A nanobody against a Bacillota HPr family phosphocarrier protein

An isoleucine in a helix, next to a methionine and just past a short loop, is the landmark of this site on the HPr family phosphocarrier protein from a Bacillota bacterium. A neighbouring helical stretch adds small hydrophobic residues, an asparagine and a lysine. The binder is a 113-residue nanobody. Every structure here is computed, and every statement about binding is inferred from those models rather than measured.

Target sequence: MKKTIKLTNESGLHARPAGVLVNEAKKYDCDVEINYKDKTVNAKSIMNLLSLGINSGSEISIITNGSDEKKALEAIVNILENELN

Starting nanobody: QVQLVESGGGLVQPGRSLRLSCAASGYTISRDLVAWYRQAPGKQRELVASIDKDGDTEYADSVKGRFTISRDNGKNTVYLQMNSLKPEDTAVYYCNVIEKGYWGQGTQVTVSS

Structure prediction before any mutation:
């Protein structure tokens, strides 16, 4: 499953917001990936996620694939839209 | 109130080992994603290693096989074991609770012949 969003939180997806996202993604039994520009990384990896350098206002896609893919997508999108400030 | 205190840094010869400690007070770190960062003179701070609440670890490519992050929740402390040290590892090493943005003061590691 895939959903594209625009980040509106002040920090984008740097250290603290990235840590929150990684911990949520690890709860689900599926692949969770973030696509930004020409890169796609595993959202369960703090190293890979931080490597993207995603700023506020950036457009990103969340991609989930597996048994929990719907629950994971809904949870991750909710965090990114509502819980990162 | 919350403090992270790094220790165990020093001057060592290439090929030697050091063990860094990050002791937390005012906050229990057992449920957190904790990382070691380093910053060499004139460079940006870089993530070196991380450990999550379940004990899963990640490492920068430059330190894989040489460094080991670990946690002792009974002591509220995270460690970085640094083996086979190289001059390129020379930096100030910082402990960080990623989700909370808590940082320590750093400990200097210098690897020089």
């Amino acid at each position: 499953m895939k959903k594209t969003i625009k980040l509106t939180n002040e920090s984008g997806l740097h250290a603290r917001p990235a840590g929150v996202l990684v911990n949520e993604a690890k709860k689900y039994d599926c692949d969770v990936e973030i696509n930004y520009k020409d890169k796609t990384v595993n959202a369960k990896s703090i190293m890979n996620l931080l490597s993207l350098g995603i700023n506020s206002g950036s457009e990103i896609s969340i991609i989930t694939n597996g048994s929990d893919e719907k629950k994971a997508l809904e949870a991750i999108v909710n965090i990114l839209e509502n819980e990162l400030n | 109130q919350v403090q992270l205190v790094e220790s165990g840094g020093g001057l060592v010869q290439p090929g030697r080992s050091l063990r860094l400690s990050c002791a937390a007070s005012g906050y229990t770190i057992s449920r957190d994603l904790v990382a070691w960062y380093r910053q060499a003179p004139g460079k940006q701070r870089e993530l070196v290693a991380s450990i999550d609440k379940d004990g899963d670890t990640e490492y920068a490519d430059s330190v894989k096989g040489r460094f080991t992050i670990s946690r002792d929740n009974g002591k509220n402390t995270v460690y970085l074991q640094m083996n086979s040290l190289k001059p390129e590892d020379t930096a100030v090493y910082y402990c960080n609770v990623i989700e909370k943005g808590y940082w320590g003061q750093g400990t200097q590691v210098t690897v020089s012949s």

Residues are numbered sequentially along each chain, not by an antibody scheme. At the start, the nanobody's Leu33 and Ile98 lie against target Ile46, and its framework Leu47 meets target Met47. Binder residues Asp52, Glu58 and Glu99 make polar contacts with target Lys26, Ser45 and Asn23, respectively. Each mutant is made from, and compared with, the best design so far, called the parent. All mutations are in the nanobody.

The first mutant is p.Glu58Tyr, in CDR2. The glutamate hydrogen-bonds to target Ser45 and the backbone of Ile46, and rests against Met47. Predicted binding is much weaker. The mutant cannot be placed reliably on the target, so its contacts are unknown. A carboxylate suits the hydrogen-bond donors where a loop enters a helix, and a bulky phenol probably cannot take over that role.

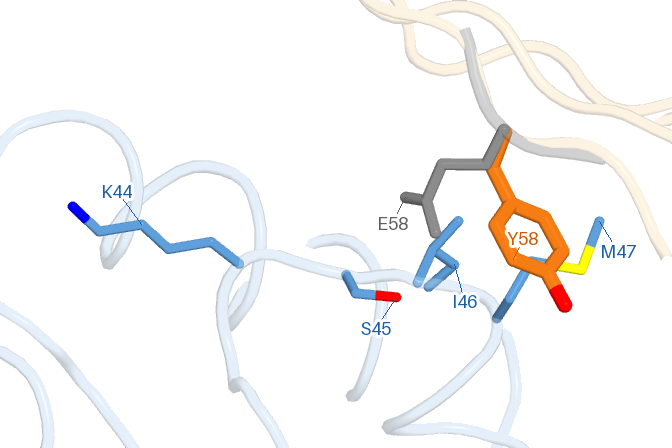
The p.Glu58Tyr mutant is laid onto the parent's pose beside target Lys44, Ser45, Ile46 and Met47, with the old side chain gray, the new one orange and target residues blue. Dashes in these pictures mark polar contacts in a single prediction; the text follows the consensus of the predictions, so the two can differ.

Next comes p.Leu33Val + p.Asp52Asn + p.Tyr59Phe. Leu33 in CDR1 contacts target Ile46, while in CDR2 Asp52 forms a salt bridge with Lys26 and Tyr59 grazes Met47. The combination is predicted to diminish binding sharply, and no dependable complex emerges. A shorter hydrophobic side chain and the loss of a charge could both matter, but their effects cannot be separated here.

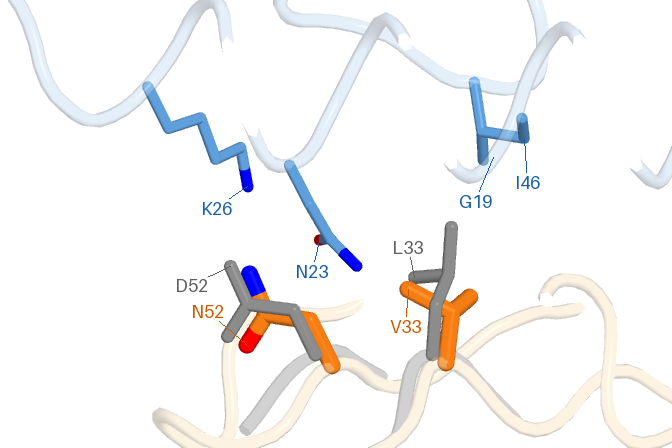
The p.Leu33Val + p.Asp52Asn mutations are shown with target Gly19, Asn23, Lys26 and Ile46.

On its own, p.Leu33Asp puts a carboxylate in place of the leucine that touches target Ile46. Predicted binding again falls a long way, with the docking left uncertain. The likely cost is that of stripping water from a charged group next to a hydrocarbon side chain that offers it nothing in return.

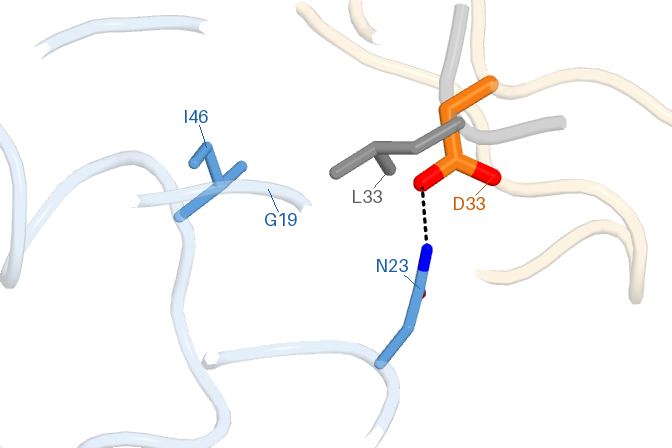
Position 33 carries p.Leu33Asp near target Gly19, Asn23 and Ile46.

In p.Ser50Ile + p.Glu58Thr + p.Tyr59Ser, all the changes fall in CDR2. Ser50 brushes target Ile46, Glu58 bonds to Ser45 and the Ile46 backbone, and Tyr59 sits at the edge of Met47. This mutant has far weaker predicted binding and no trustworthy pose. Threonine may be too short to make the glutamate's bonds, though either accompanying mutation could contribute. The starting design remains the parent.

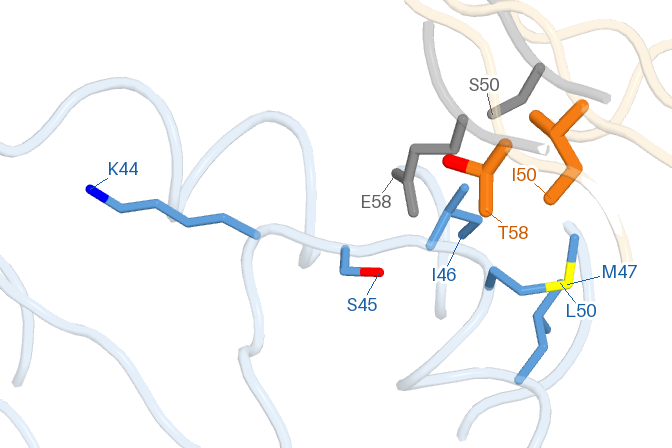
The p.Ser50Ile + p.Glu58Thr mutations appear beside target Lys44, Ser45, Ile46, Met47 and Leu50.

The mutation p.Asp52Tyr replaces the aspartate that pairs with target Lys26 by a large, neutral aromatic residue. It is predicted to boost binding, and the mutant becomes the parent. Tyr52 lies across target Val22, Lys26 and Ile46 and hydrogen-bonds to the Ile46 backbone, while binder Glu58 gives up its own bond to that backbone. Binder Asp54 and Asp56 now form salt bridges with Lys26. The gain plausibly comes from covering hydrophobic surface, including the lysine's aliphatic stem, while neighbouring residues take care of its charge.

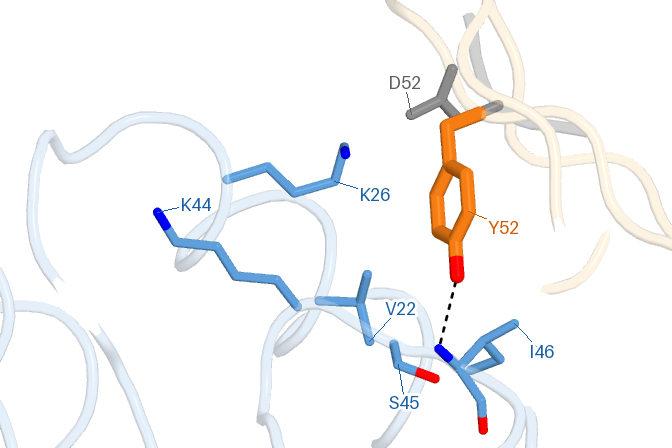
The p.Asp52Tyr mutation is drawn among target Val22, Lys26, Lys44, Ser45 and Ile46.

In CDR1, p.Arg31Leu exchanges an arginine that has no lasting contact with the target. Predicted binding is essentially unchanged, and the mutation is not kept. The leucine also stays clear of the target, which probably explains why losing the charge matters so little.

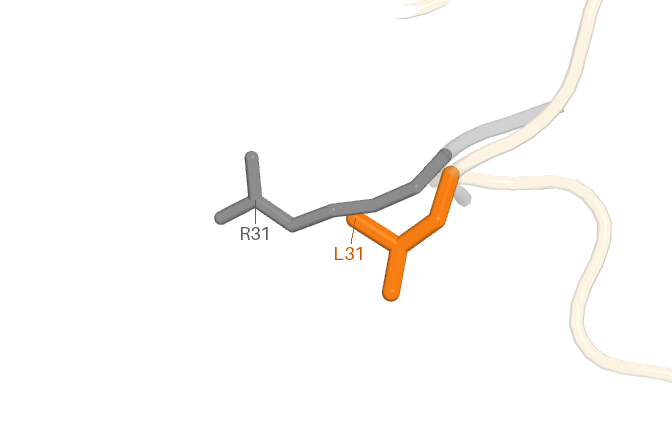
The p.Arg31Leu mutation is shown with no target residue close enough to draw.

The CDR3 mutation p.Ile98Val removes one methyl group from a side chain resting on target Ile46. The mutant is level with the parent in predicted binding, so Ile98 stays. Valine makes only glancing contact with target Ala15, Arg16 and Gly19. This edge of the hydrophobic patch seems to tolerate a slightly smaller residue.

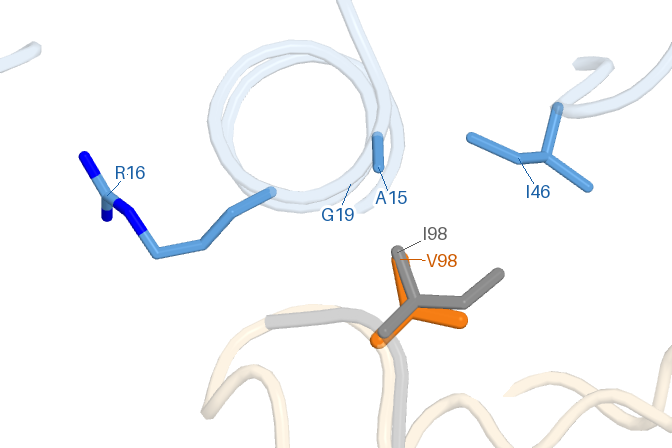
The p.Ile98Val mutation sits near target Ala15, Arg16, Gly19 and Ile46.

With p.Lys53Arg, a CDR2 lysine that leans on target Asn23 gives way to another long, positive residue. There is no appreciable change in predicted binding, and the parent stands. Arginine only skims Asn23, which suggests that close contact from this position adds little.

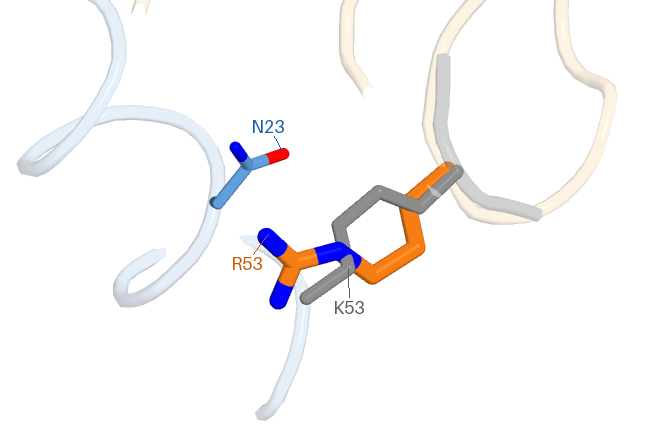
The p.Lys53Arg mutation is shown next to target Asn23.

The mutation p.Asp32Ala trims a CDR1 aspartate that makes no persistent target contact. Predicted binding is stronger, and this mutant is carried forward as the parent. Alanine makes no persistent contact either, so the interface does not explain the gain. An effect on the shape of the loop beside binder Leu33 is possible but unproven.

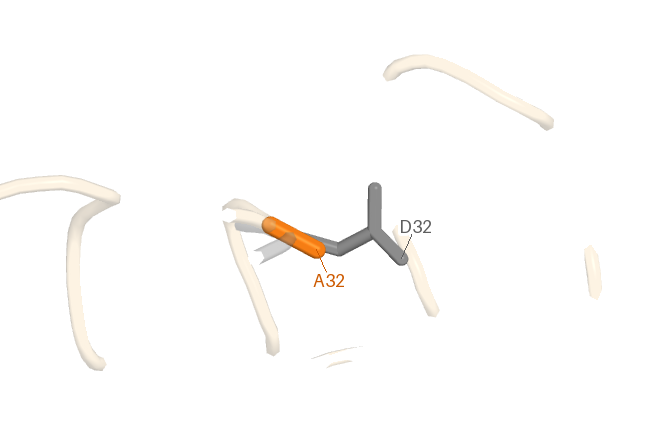
The p.Asp32Ala mutation is shown with no target residue within drawing range.

On this new parent, p.Arg31Leu is tried again, with the arginine still out of steady contact with the target. Predicted binding holds about even, and Arg31 is retained. Leucine again finds no partner, so this position appears to matter little with either aspartate or alanine beside it.

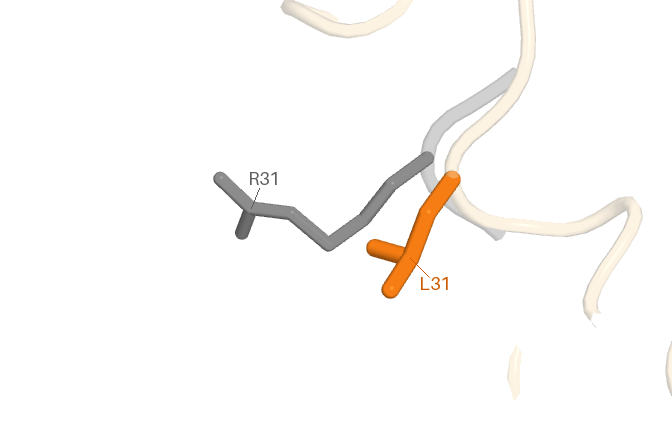
Position 31 carries p.Arg31Leu, with no target residue near enough to appear.

The mutant p.Tyr52Asn removes the ring that spans target Val22, Lys26 and Ile46, along with its bond to the Ile46 backbone. It is predicted to diminish binding greatly. Asparagine touches only Lys26. Elsewhere, binder Leu33 reaches target Val22, Ile98 meets Ala15, and Glu58 regains its bond to the Ile46 backbone. These adjustments evidently do not compensate for a residue that has neither the tyrosine's surface nor a charge to offer the lysine.

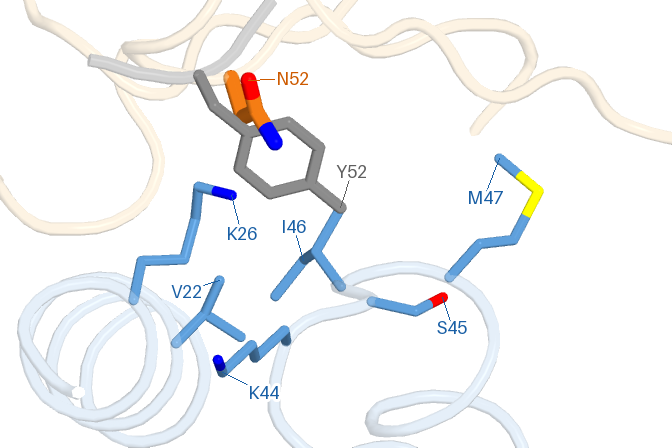
The p.Tyr52Asn mutation is drawn with target Val22, Lys26, Lys44, Ser45, Ile46 and Met47.

Then p.Tyr52Asp gives up the same tyrosine contacts and restores the starting residue. Predicted binding is weaker, though less severely than with asparagine, and the parent keeps Tyr52. Aspartate touches target Lys26 and forms a salt bridge with it. Binder Leu33 picks up Gly19 and Val22, binder Asp54 presses against Lys26, and binder Lys53 loses its contact with Asn23. Since aspartate and asparagine are nearly the same size, the charge probably accounts for the milder loss.

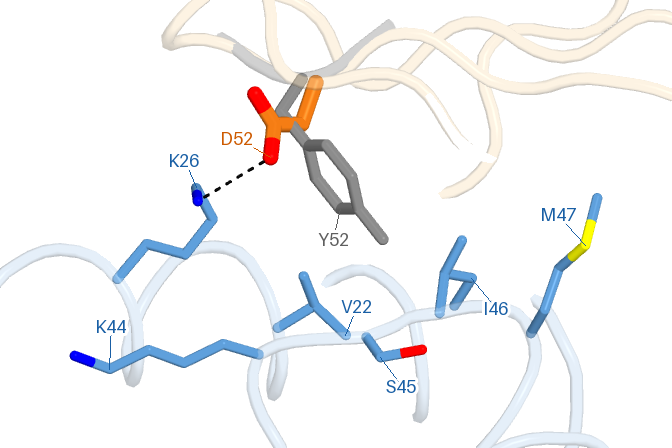
The p.Tyr52Asp mutation appears with target Val22, Lys26, Lys44, Ser45, Ile46 and Met47.

The combination p.Tyr52Phe + p.Asp54Ser + p.Glu99Pro involves both CDR2 and CDR3. Tyr52 bonds to the backbone of target Ile46, Asp54 pairs with Lys26, and Glu99 lies over Gly19 and Val20 while hydrogen-bonding to Asn23. Predicted binding is far weaker, and the model settles on no convincing arrangement. Each mutation removes a polar group used at the interface, and proline may also distort CDR3. The result therefore says little about whether phenylalanine alone would serve at position 52.

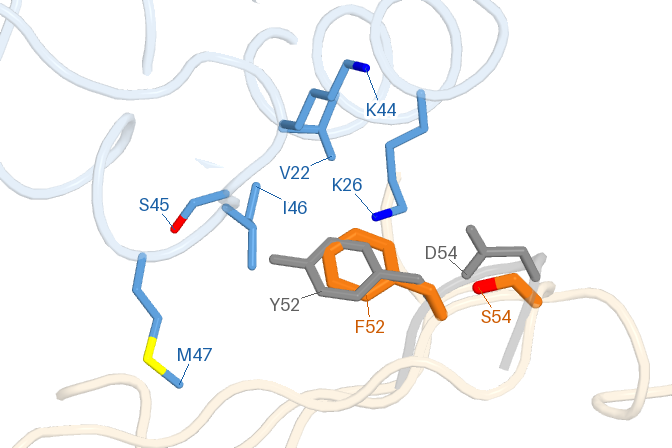
The p.Tyr52Phe + p.Asp54Ser mutations are shown beside target Val22, Lys26, Lys44, Ser45, Ile46 and Met47.

In p.Thr28Asp + p.Ser50Asn + p.Lys53Val, the outgoing Thr28 in CDR1 has no stable target contact, Ser50 lightly touches Ile46 and Met47, and Lys53 rests on Asn23. Together they are predicted to boost binding, and all three pass into the new parent. Asn50 sits against target Ile46, Val53 only grazes Asn23, and Asp28 stays away from the target. In this design, Tyr52 also hydrogen-bonds to the backbone of target Lys44. A closer fit around Ile46 may help, as may a more negative binder facing Lys26, but no single mutation can be credited.

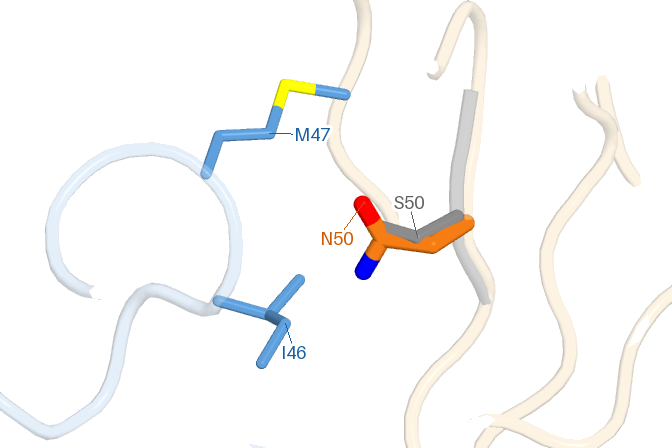
The p.Ser50Asn mutation is shown against target Ile46 and Met47.

The mutation p.Leu33Phe enlarges the CDR1 residue that touches target Ile46 while keeping it hydrophobic. Predicted binding comes out weaker, and Leu33 stays. Phenylalanine reaches target Gly19, Val22 and Asn23 as well as Ile46, and binder Leu47 gains contact with Ile46. However, binder Asn50 loses Ile46, and Glu99 loses both its contact with Gly19 and its hydrogen bond to Asn23. The ring seems to win its extra surface by crowding out its neighbours.

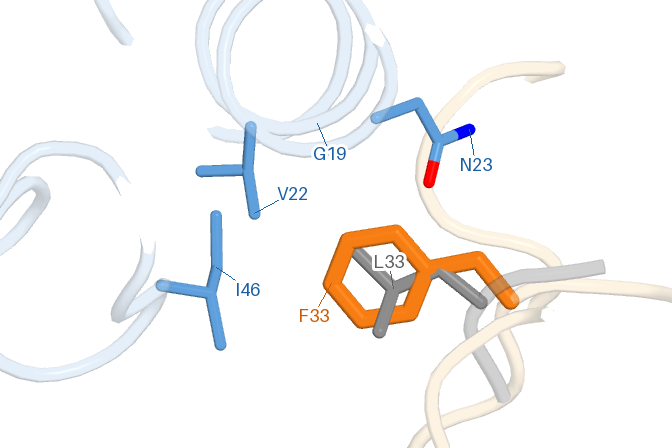
The p.Leu33Phe mutation is drawn among target Gly19, Val22, Asn23 and Ile46.

On the same parent, p.Tyr52Asp is repeated. Here the tyrosine covers target Val22, Lys26 and Ile46 and bonds to the backbone of Lys44 and Ile46. This time predicted binding is about the same, and the parent is retained. Aspartate again forms a salt bridge with Lys26, while binder Leu33 meets Val22 and binder Val53 and Asp54 close in on Lys26. These neighbours, perhaps with Asn50, may cover enough of the site to make up for the ring. The tyrosine's advantage over aspartate thus appears to depend on the surrounding sequence.

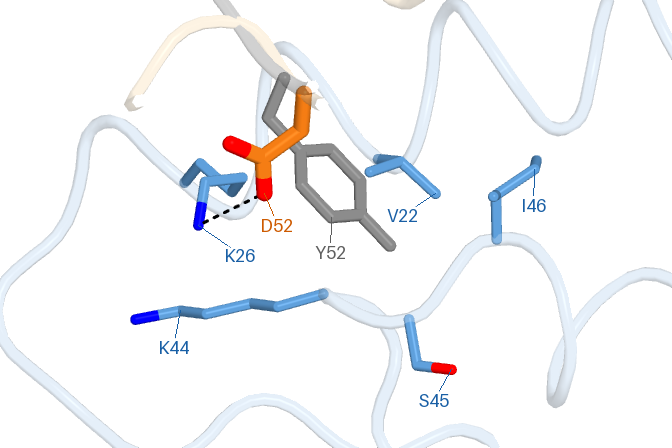
Position 52 carries p.Tyr52Asp near target Val22, Lys26, Lys44, Ser45 and Ile46.

The mutant p.Tyr52Leu + p.Val53Gln + p.Glu99Trp alters the same tyrosine, the valine that skims target Asn23, and the glutamate that contacts Gly19, Val20 and Asn23. A steep drop in predicted binding follows, with no reliable pose to inspect. Leucine offers neither a hydroxyl nor a charge, and tryptophan may be too bulky against the helix, but the blame cannot be assigned to any one mutation.

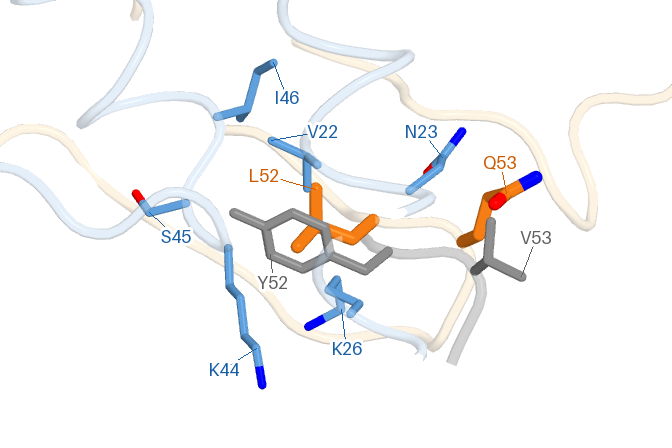
The p.Tyr52Leu + p.Val53Gln mutations appear with target Val22, Asn23, Lys26, Lys44, Ser45 and Ile46.

The best design overall differs from the start by p.Thr28Asp + p.Asp32Ala + p.Ser50Asn + p.Asp52Tyr + p.Lys53Val. Its predicted binding is much stronger than that of the starting nanobody, and its interface is modelled with confidence.

Final nanobody: QVQLVESGGGLVQPGRSLRLSCAASGYDISRALVAWYRQAPGKQRELVANIYVDGDTEYADSVKGRFTISRDNGKNTVYLQMNSLKPEDTAVYYCNVIEKGYWGQGTQVTVSS

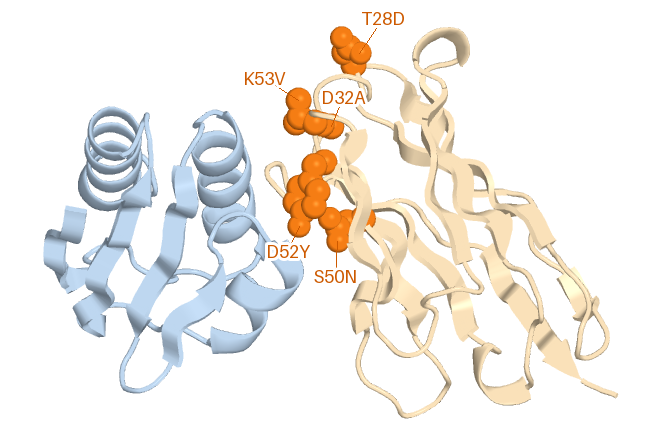
The whole final complex shows the target in pale blue and the binder in pale orange, with side chains that differ from the start as orange spheres.

The predictions favor a binder that surrounds target Ile46 with close-fitting, uncharged side chains. Binder Leu33, Asn50, Tyr52 and Ile98 do this, while Leu47 covers target Met47. Position 33 does best with a medium-sized hydrophobic residue, and position 98 accepts isoleucine or valine. At position 52, tyrosine combines hydrophobic cover with hydrogen bonds to the target backbone, although aspartate can match it in the final sequence.

Around that core, the models favor acidic side chains: Asp54 and Asp56 for target Lys26, Glu58 for Ser45, and Glu99 for Asn23. Of these, only Glu58 is tested by a single mutation, so the others rest on modelled contacts and, for Asp54 and Glu99, on combined mutants. Ala32 is worth keeping despite its unexplained benefit, while positions 31 and 53 appear tolerant. The changes to avoid are aspartate or phenylalanine at 33, asparagine at 52, tyrosine at 58, and removing several polar contacts at once.